# Fitting a helical minibinder to the loops of a KTSC domain

A protein surface that mixes greasy and charged side chains poses an awkward problem. A binder has to cover the nonpolar groups without cutting nearby charges off from water, unless it can offer them a partner. The site here, formed largely by loops on a KTSC domain-containing protein from Nakamurella panacisegetis, presented just such a mixture.

Target sequence: MLPAMQRHRVVSTTVASVGYDDRTAVLQIEFVQGQVYEYFMVPASVFHGLMKAASPGRFFGEFIRDKFRFRAL

Starting minibinder, 89 residues: SLTNELVDVFMEFREKPSIEIVKKAVKLSDKIPDTGENSLAINKNMATVIKELLNQIPKEDKKNRKELKKLLKKYQKRIKKLRKKLAQQ

Folding the sequences together gives this model.
């Protein structure tokens, strides 16, 4: 059984927390409204870019939202 | 897209691991160009599903275990090569 992915809180008006599993390239994003989504096949550079972004919400909209297959948790 | 189809196969594997699903993933992954960071993510996922299946296959099934170990080494070599290439950029 795989361990649960841990998420870390971020400073953002849109994104509450972010988790990344380098083994599977799965990115989890919790939004401040409570929704959690998993994004698949997300390169590590995109995850690192999200963590470095001045606006995680803007970065998500521009580079993640419409670029990767996802599911709601 | 072929990448999205491969993601669907990986999701299918998580629900019902089997060598047939791994073979389906191999076939799809071979059609995707081995370039850039997307290739690294694909090869990482391939290595992960093969490792998970090896953990579930009886040790007595030497034929399937040998095939899966050979596949795993192939993807692990690709991961190392891709990481080295990306680090040089």
């Amino acid at each position: 059984m795989l361990p649960a992915m841990q998420r870390h809180r971020v400073v953002s008006t849109t994104v509450a927390s972010v988790g990344y599993d380098d083994r599977t390239a799965v990115l989890q994003i919790e939004f401040v409204q409570g929704q959690v989504y998993e994004y698949f096949m997300v390169p590590a550079s995109v995850f690192h870019g999200l963590m470095k972004a001045a606006s995680p919400g803007r970065f998500f909209g521009e580079f993640i939202r419409d670029k990767f297959r996802f599911r709601a948790l | 897209s072929l990448t999205n189809e491969l993601v669907d196969v990986f999701m299918e594997f998580r629900e019902k691991p089997s060598i047939e699903i791994v073979k389906k993933a191999v076939k799809l992954s071979d059609k995707i160009p081995d370039t850039g960071e997307n290739s690294l993510a694909i090869n990482k996922n391939m290595a992960t599903v093969i490792k998970e299946l090896l953990n579930q296959i009886p040790k007595e099934d030497k034929k399937n275990r040998k095939e899966l170990k050979k596949l795993l080494k192939k993807y692990q070599k690709r991961i190392k090569k891709l990481r080295k290439k990306l680090a040089q950029q």

A script made each design by applying one or two swaps to the parent sequence, meaning the best design so far. Every complex was modelled, so structures and binding outcomes alike are predictions rather than measurements. Swaps always refer to the binder.

## The surface around target F40 and M41

The first design made N45→V in helix 3. The starting binder could not be placed reliably on the target, so the asparagine had no assignable contacts. By the model, the new design was far more likely to bind, and it became the parent sequence. V45 rested against target T24 and M41, suggesting that a small nonpolar side chain suited this patch better than a water-loving amide.

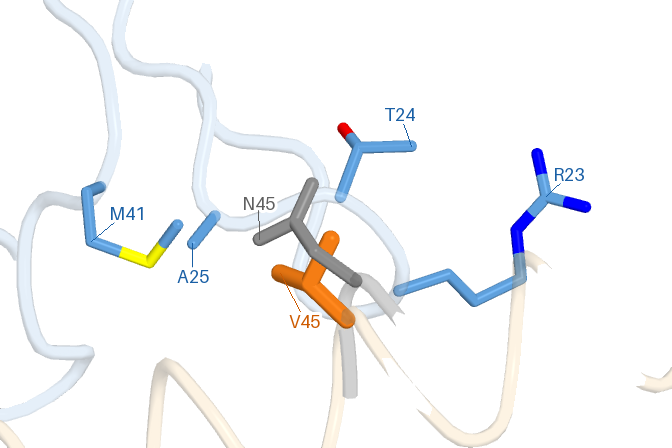
N45→V beside target T24 and M41, with the old side chain gray, the new one orange and target residues blue. Dashes in these pictures mark polar contacts in a single prediction; the text goes by what most predictions agree on, which may be fewer bonds.

Next came F10→Y/M11→L in helix 1, where F10 had lain against target M41 and M11 against target F40. The modelled interface improved greatly, and both swaps were kept. Y10 and L11 both met F40, while binder L6 took up contact with M41 and binder I42 lost it. Better coverage of the F40 ring may explain the gain, though neither swap was tested alone.

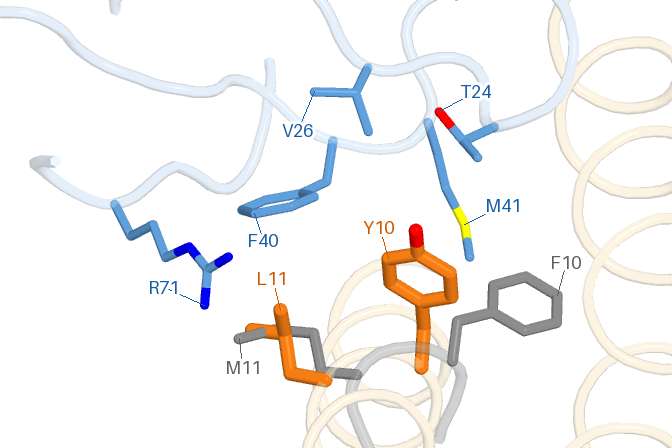
F10→Y/M11→L with target V26, F40 and M41.

L6→M then altered the leucine lying on target M41. This design scored level with the parent sequence and was set aside. The methionine only grazed M41, but binder Y10 gained contact there, perhaps compensating.

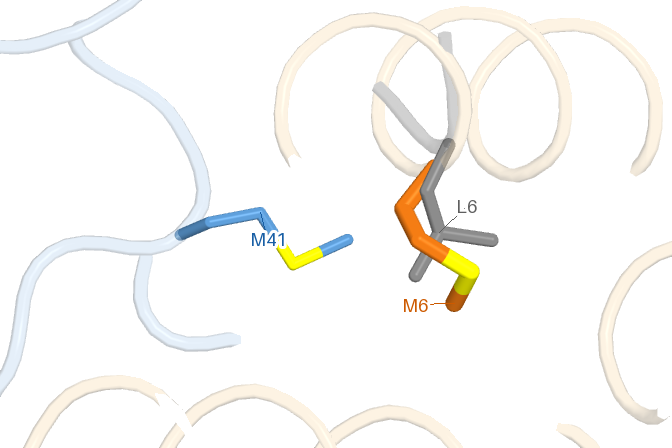
L6→M next to target M41.

## Helix 3 and the surface near target P43

S29→R/N38→I changed a helix 2 serine with no lasting target contact and a helix 3 asparagine that just brushed target P43. The result scored above the parent sequence and replaced it. I38 settled onto P43, while R29 made no consistent contact; binder I42 regained target M41 as V45 left it. Nonpolar packing against the proline ring was the likelier cause, although R29 may have contributed indirectly.

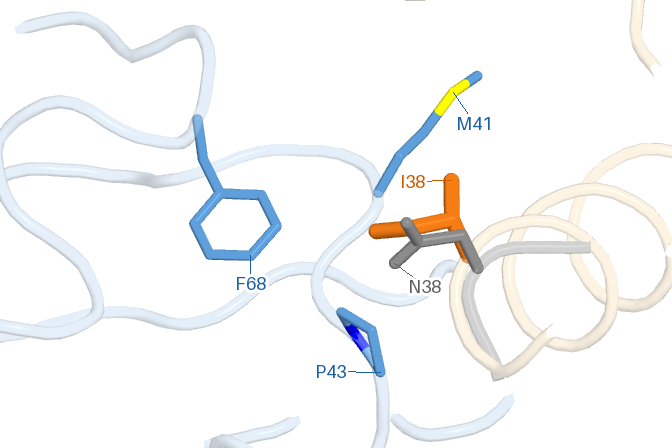
N38→I with target M41, P43 and F68.

In A41→D/T48→G, the alanine had lightly touched target A25, M41, V42 and P43, while the threonine had leaned on target R23 and hydrogen-bonded to its backbone. Predicted binding became far less likely, and the design was dropped. No reliable binding position remained. Aspartate may have forced a charge into a tight space, while glycine removed a contacting side chain and could have loosened the helix.

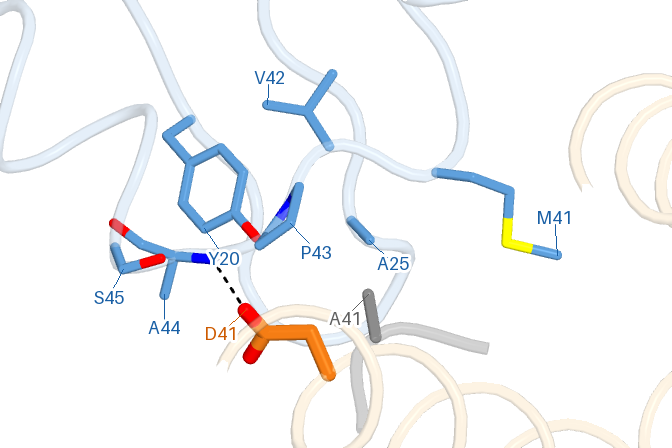
A41→D among target A25, M41, V42 and P43.

L6→M/E37→D revisited the leucine on target M41 and shortened a glutamate that touched target P43 and hydrogen-bonded to target S45. The model saw little difference, so the parent sequence stayed. D37 preserved both interactions, apparently not needing the extra length, and M6 again skimmed M41. Binder V45 replaced I42 on M41, and binder R83 formed a salt bridge with target D22 without evident benefit.

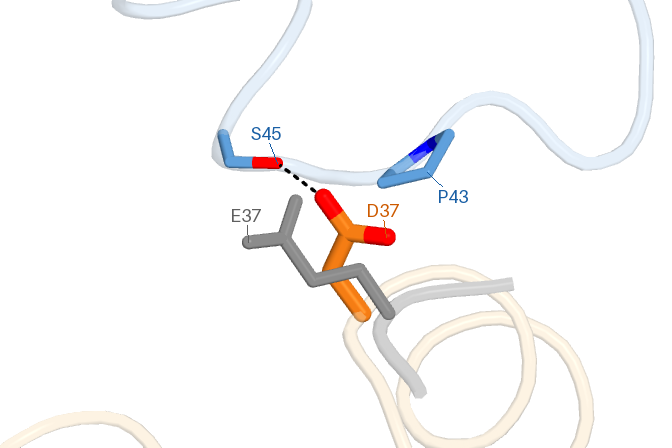
E37→D beside target P43 and S45.

## Helix 1 and its neighbors across target F40

Y10→I/V45→E replaced the tyrosine on target F40 and the valine on target T24. The modelled interface deteriorated sharply, and neither swap was kept. The binder could no longer be docked with confidence. Glutamate plausibly disliked the same patch that asparagine had, but losing the aromatic ring could also have mattered.

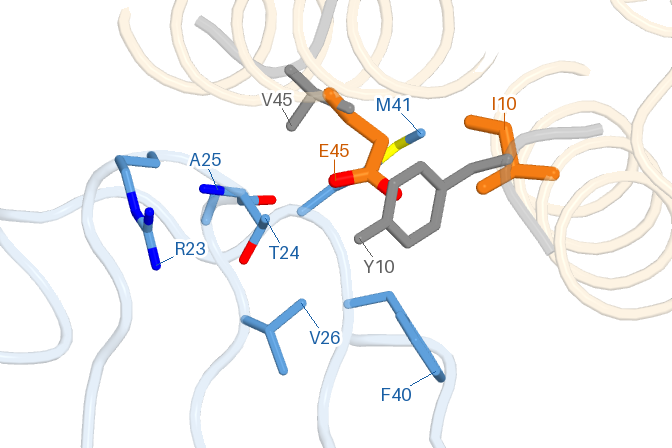
Y10→I/V45→E with target T24, F40 and M41.

Y10→N/R14→M exchanged that same tyrosine along with an arginine at the fringe of target L2. It scored far below the parent sequence and was discarded. N10 lost F40 and merely brushed target M41, M14 grazed target M1 and L2, and binder V45 regained M41. A small amide was probably a poor substitute for a broad ring, though the arginine swap could have shared the blame.

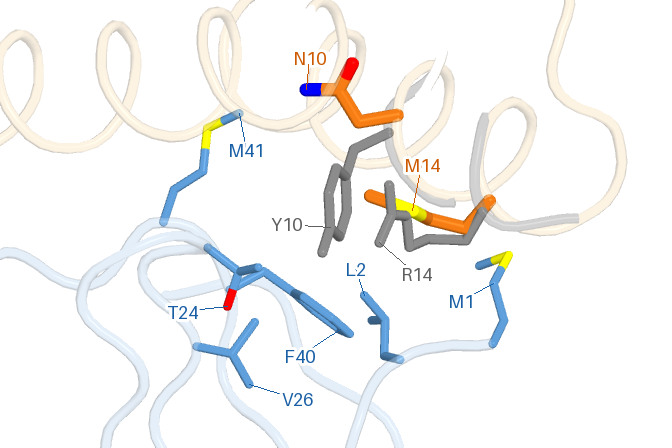
Y10→N/R14→M with target M1, L2, F40 and M41.

V7→E/E37→K changed a valine nestled against target F40, M41 and R69, plus the glutamate at target P43 and S45. The model judged binding much less likely, and the parent sequence stood. With no trustworthy complex to inspect, the simplest inference was that a charge at position 7 sat badly against the nonpolar F40 and M41. The charge reversal at 37 was not tested separately.

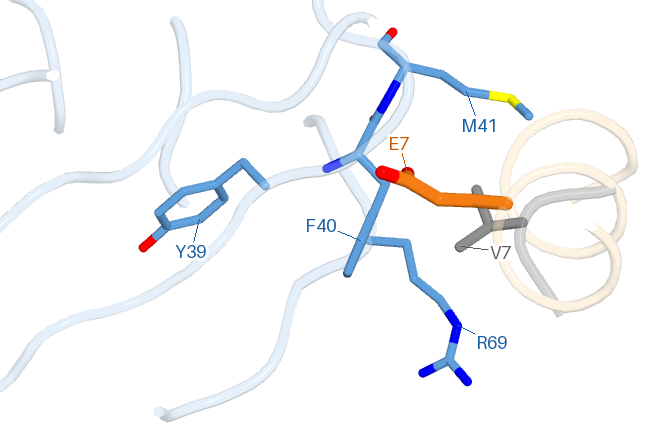
V7→E, laid onto the earlier design's pose, with target F40, M41 and R69.

## Contacts with target S45 and the F40–M41 pair

E37→Q removed the charge from the side chain touching target P43 and S45. The modelled interface held steady, and the swap was not adopted. Glutamine lay against both residues without the hydrogen bond, suggesting that neither the bond nor the charge was essential.

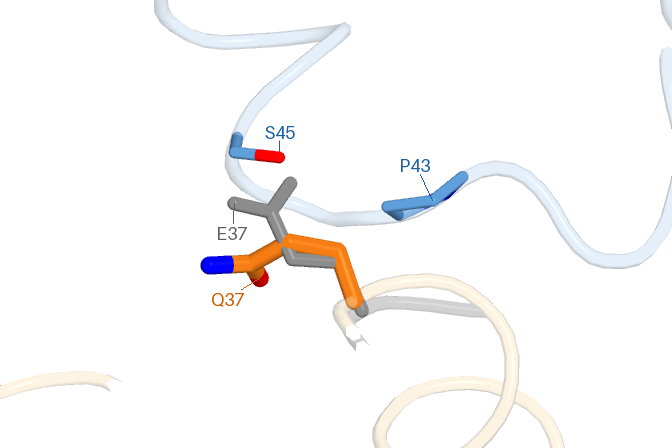
E37→Q beside target P43 and S45.

E37→Q/I42→V repeated that swap and trimmed the isoleucine on target M41. It roughly tied with the parent sequence, which remained in place. This time Q37 also hydrogen-bonded to S45. V42 still reached M41, although binder L6 lost it, so the smaller branched side chain seemed sufficient.

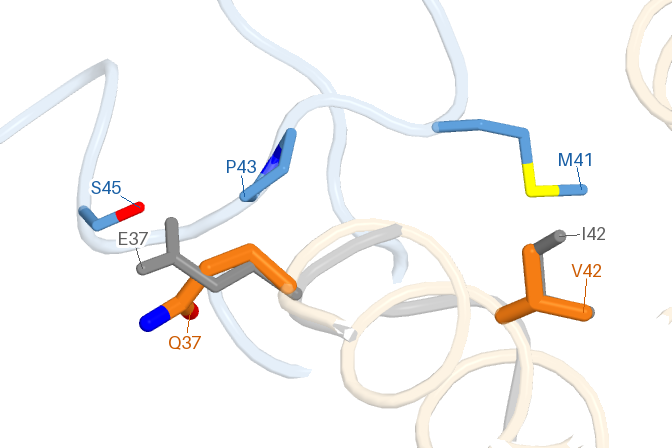
E37→Q/I42→V with target M41, P43 and S45.

V7→L/Y10→E changed the valine touching target F40, M41 and R69 and the tyrosine on F40. This design fell far below the parent sequence and was rejected. The model found no dependable placement for it. Leucine may have crowded the valine's niche, or glutamate may have put a charge where a ring was needed. Every design lacking an aromatic residue at 10 had fared badly, though always with a second swap present.

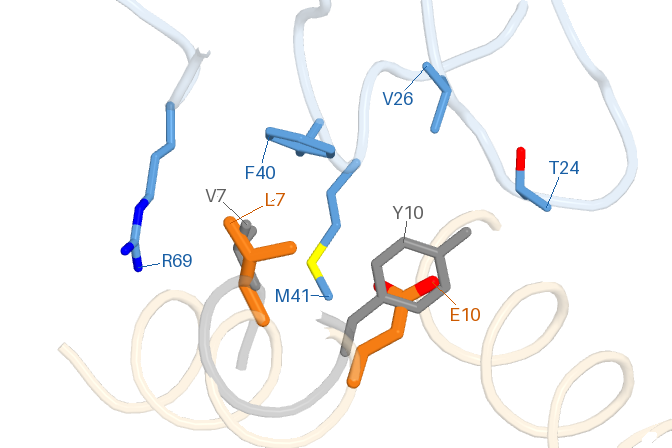
V7→L/Y10→E with target F40, M41 and R69.

## Around target D22, R69 and P43

K44→H replaced a lysine that lay against target D22 and formed a salt bridge with it. Predicted binding was about as likely as before, and the lysine stayed. Histidine only skimmed target D22 and R23. The bridge apparently added little, as is common for charge pairs exposed to water.

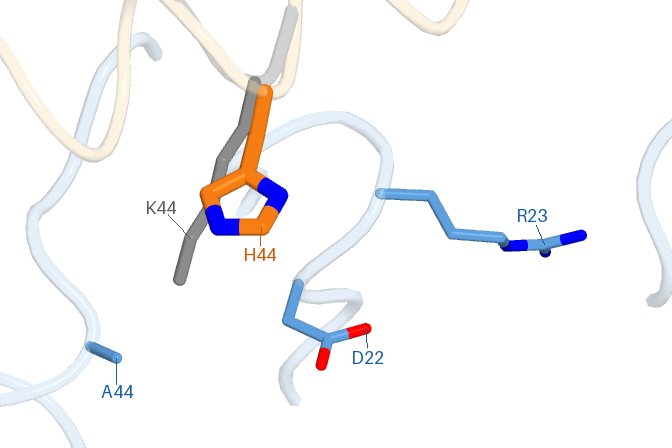
K44→H near target D22 and R23.

T3→Y enlarged a helix 1 residue resting on target M41. The outcome was essentially unchanged, and the swap was left behind. Tyrosine reached target F68 and R69 and hydrogen-bonded to the backbone of target F40 and R69, while binder V45 took over from I42 on M41. The contacts did not explain why these additions brought no gain.

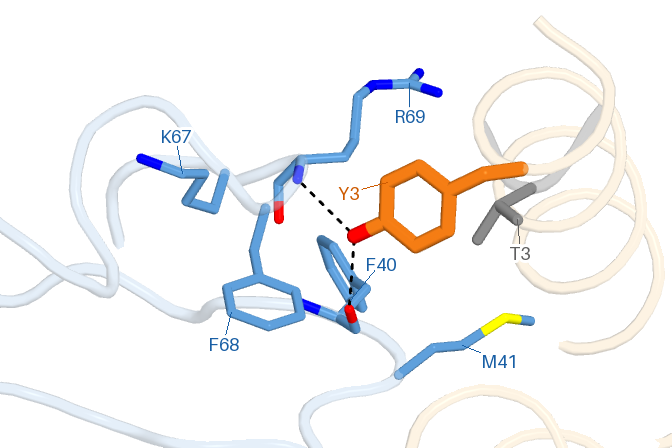
T3→Y with target F40, M41, F68 and R69.

I38→D/M46→A altered the isoleucine on target P43 and a methionine with no persistent target contact. The modelled interface deteriorated badly, and the design was dropped. D38 made no stable contact, and binder E37, V45 and T48 lost their packing on target P43, T24 and R23, respectively. New contacts from binder Y10, R14 and A41 to target T24, E38 and M41 did not compensate. Aspartate probably unseated helix 3 from the proline, though losing M46 might also have disturbed the binder's fold.

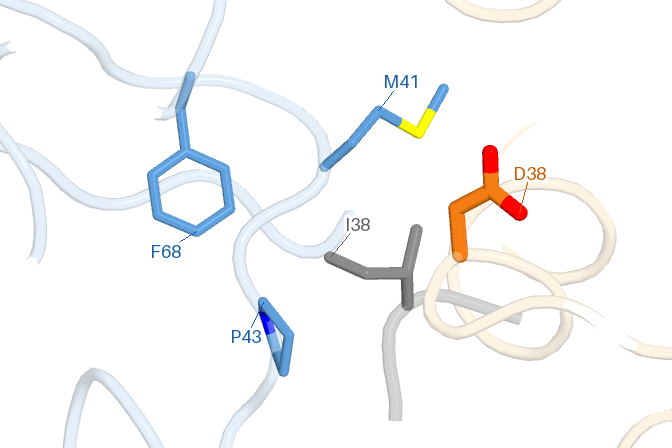
I38→D with target M41, P43 and F68.

## The edges near target S45 and L2

E37→R/E52→L replaced the glutamate at target P43 and S45 and another that grazed target L2. The design scored about even with the parent sequence and was not retained. R37 kept P43 but lost the hydrogen bond, L52 settled against L2, and binder R14 formed a salt bridge with target E38. A positive charge thus seemed tolerable at 37, pointing toward V7→E as the trouble in V7→E/E37→K.

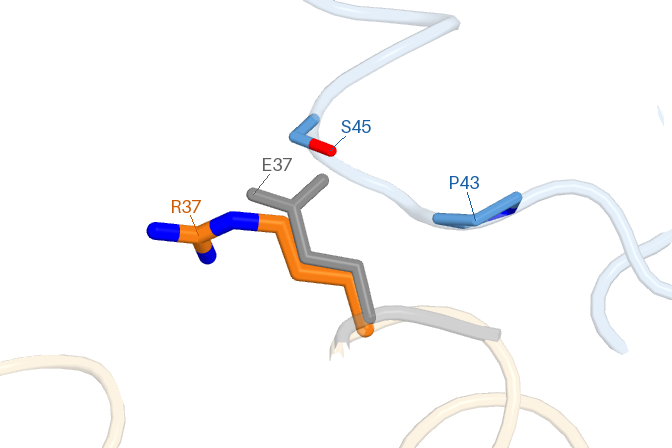
E37→R beside target P43 and S45.

R14→V/E52→S shortened two residues that had only glancing contact with target L2. By the model, binding was about equally likely, and the parent sequence was kept. Neither new side chain held a target contact, and binder I42 slipped off target M41. The L2 edge appeared to contribute little.

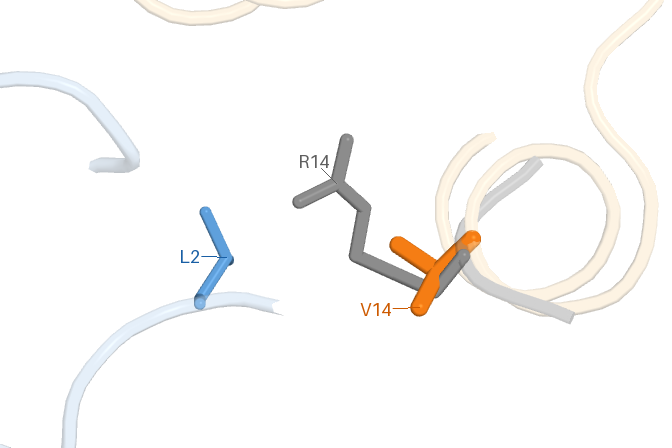
R14→V near target L2.

## What this surface wants from a binder

The best design overall carried F10→Y/M11→L/S29→R/N38→I/N45→V. It scored far above the start, and its interface was predicted with confidence.

Final sequence: SLTNELVDVYLEFREKPSIEIVKKAVKLRDKIPDTGEISLAINKVMATVIKELLNQIPKEDKKNRKELKKLLKKYQKRIKKLRKKLAQQ

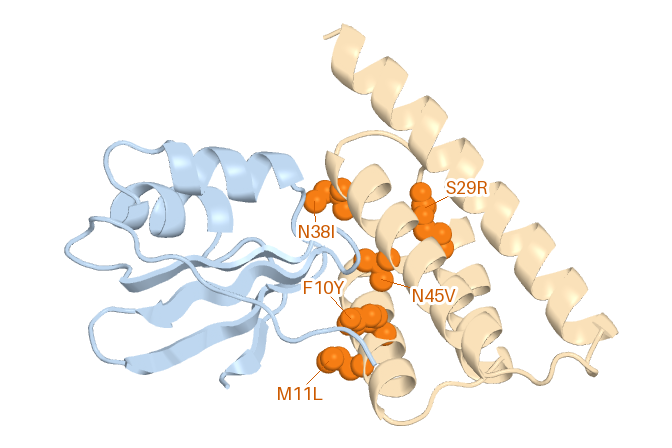
The whole final complex, with the target pale blue, the binder pale orange and side chains that differ from the start as orange spheres.

The predictions favored nonpolar coverage of target F40, M41, P43 and T24. On binder helix 1, that meant a compact valine at 7, an aromatic residue at 10 and leucine at 11, all gathered on F40. On helix 3, it meant branched hydrophobic residues at 38 against P43 and at 45 against T24, with isoleucine or valine at 42 against M41. Only the gain from V45 was isolated by a single swap.

The model was permissive at binder positions 3, 14, 37, 44 and 52, where gaining or losing contacts could leave the outcome unchanged. It disfavored designs that put acidic side chains at 7, 10, 38, 41 or 45, or that removed the ring at 10. Those losses all involved paired swaps, so the predictions also support keeping a small alanine at 41, methionine at 46, and the threonine at 48 that hydrogen-bonded to the backbone of target R23.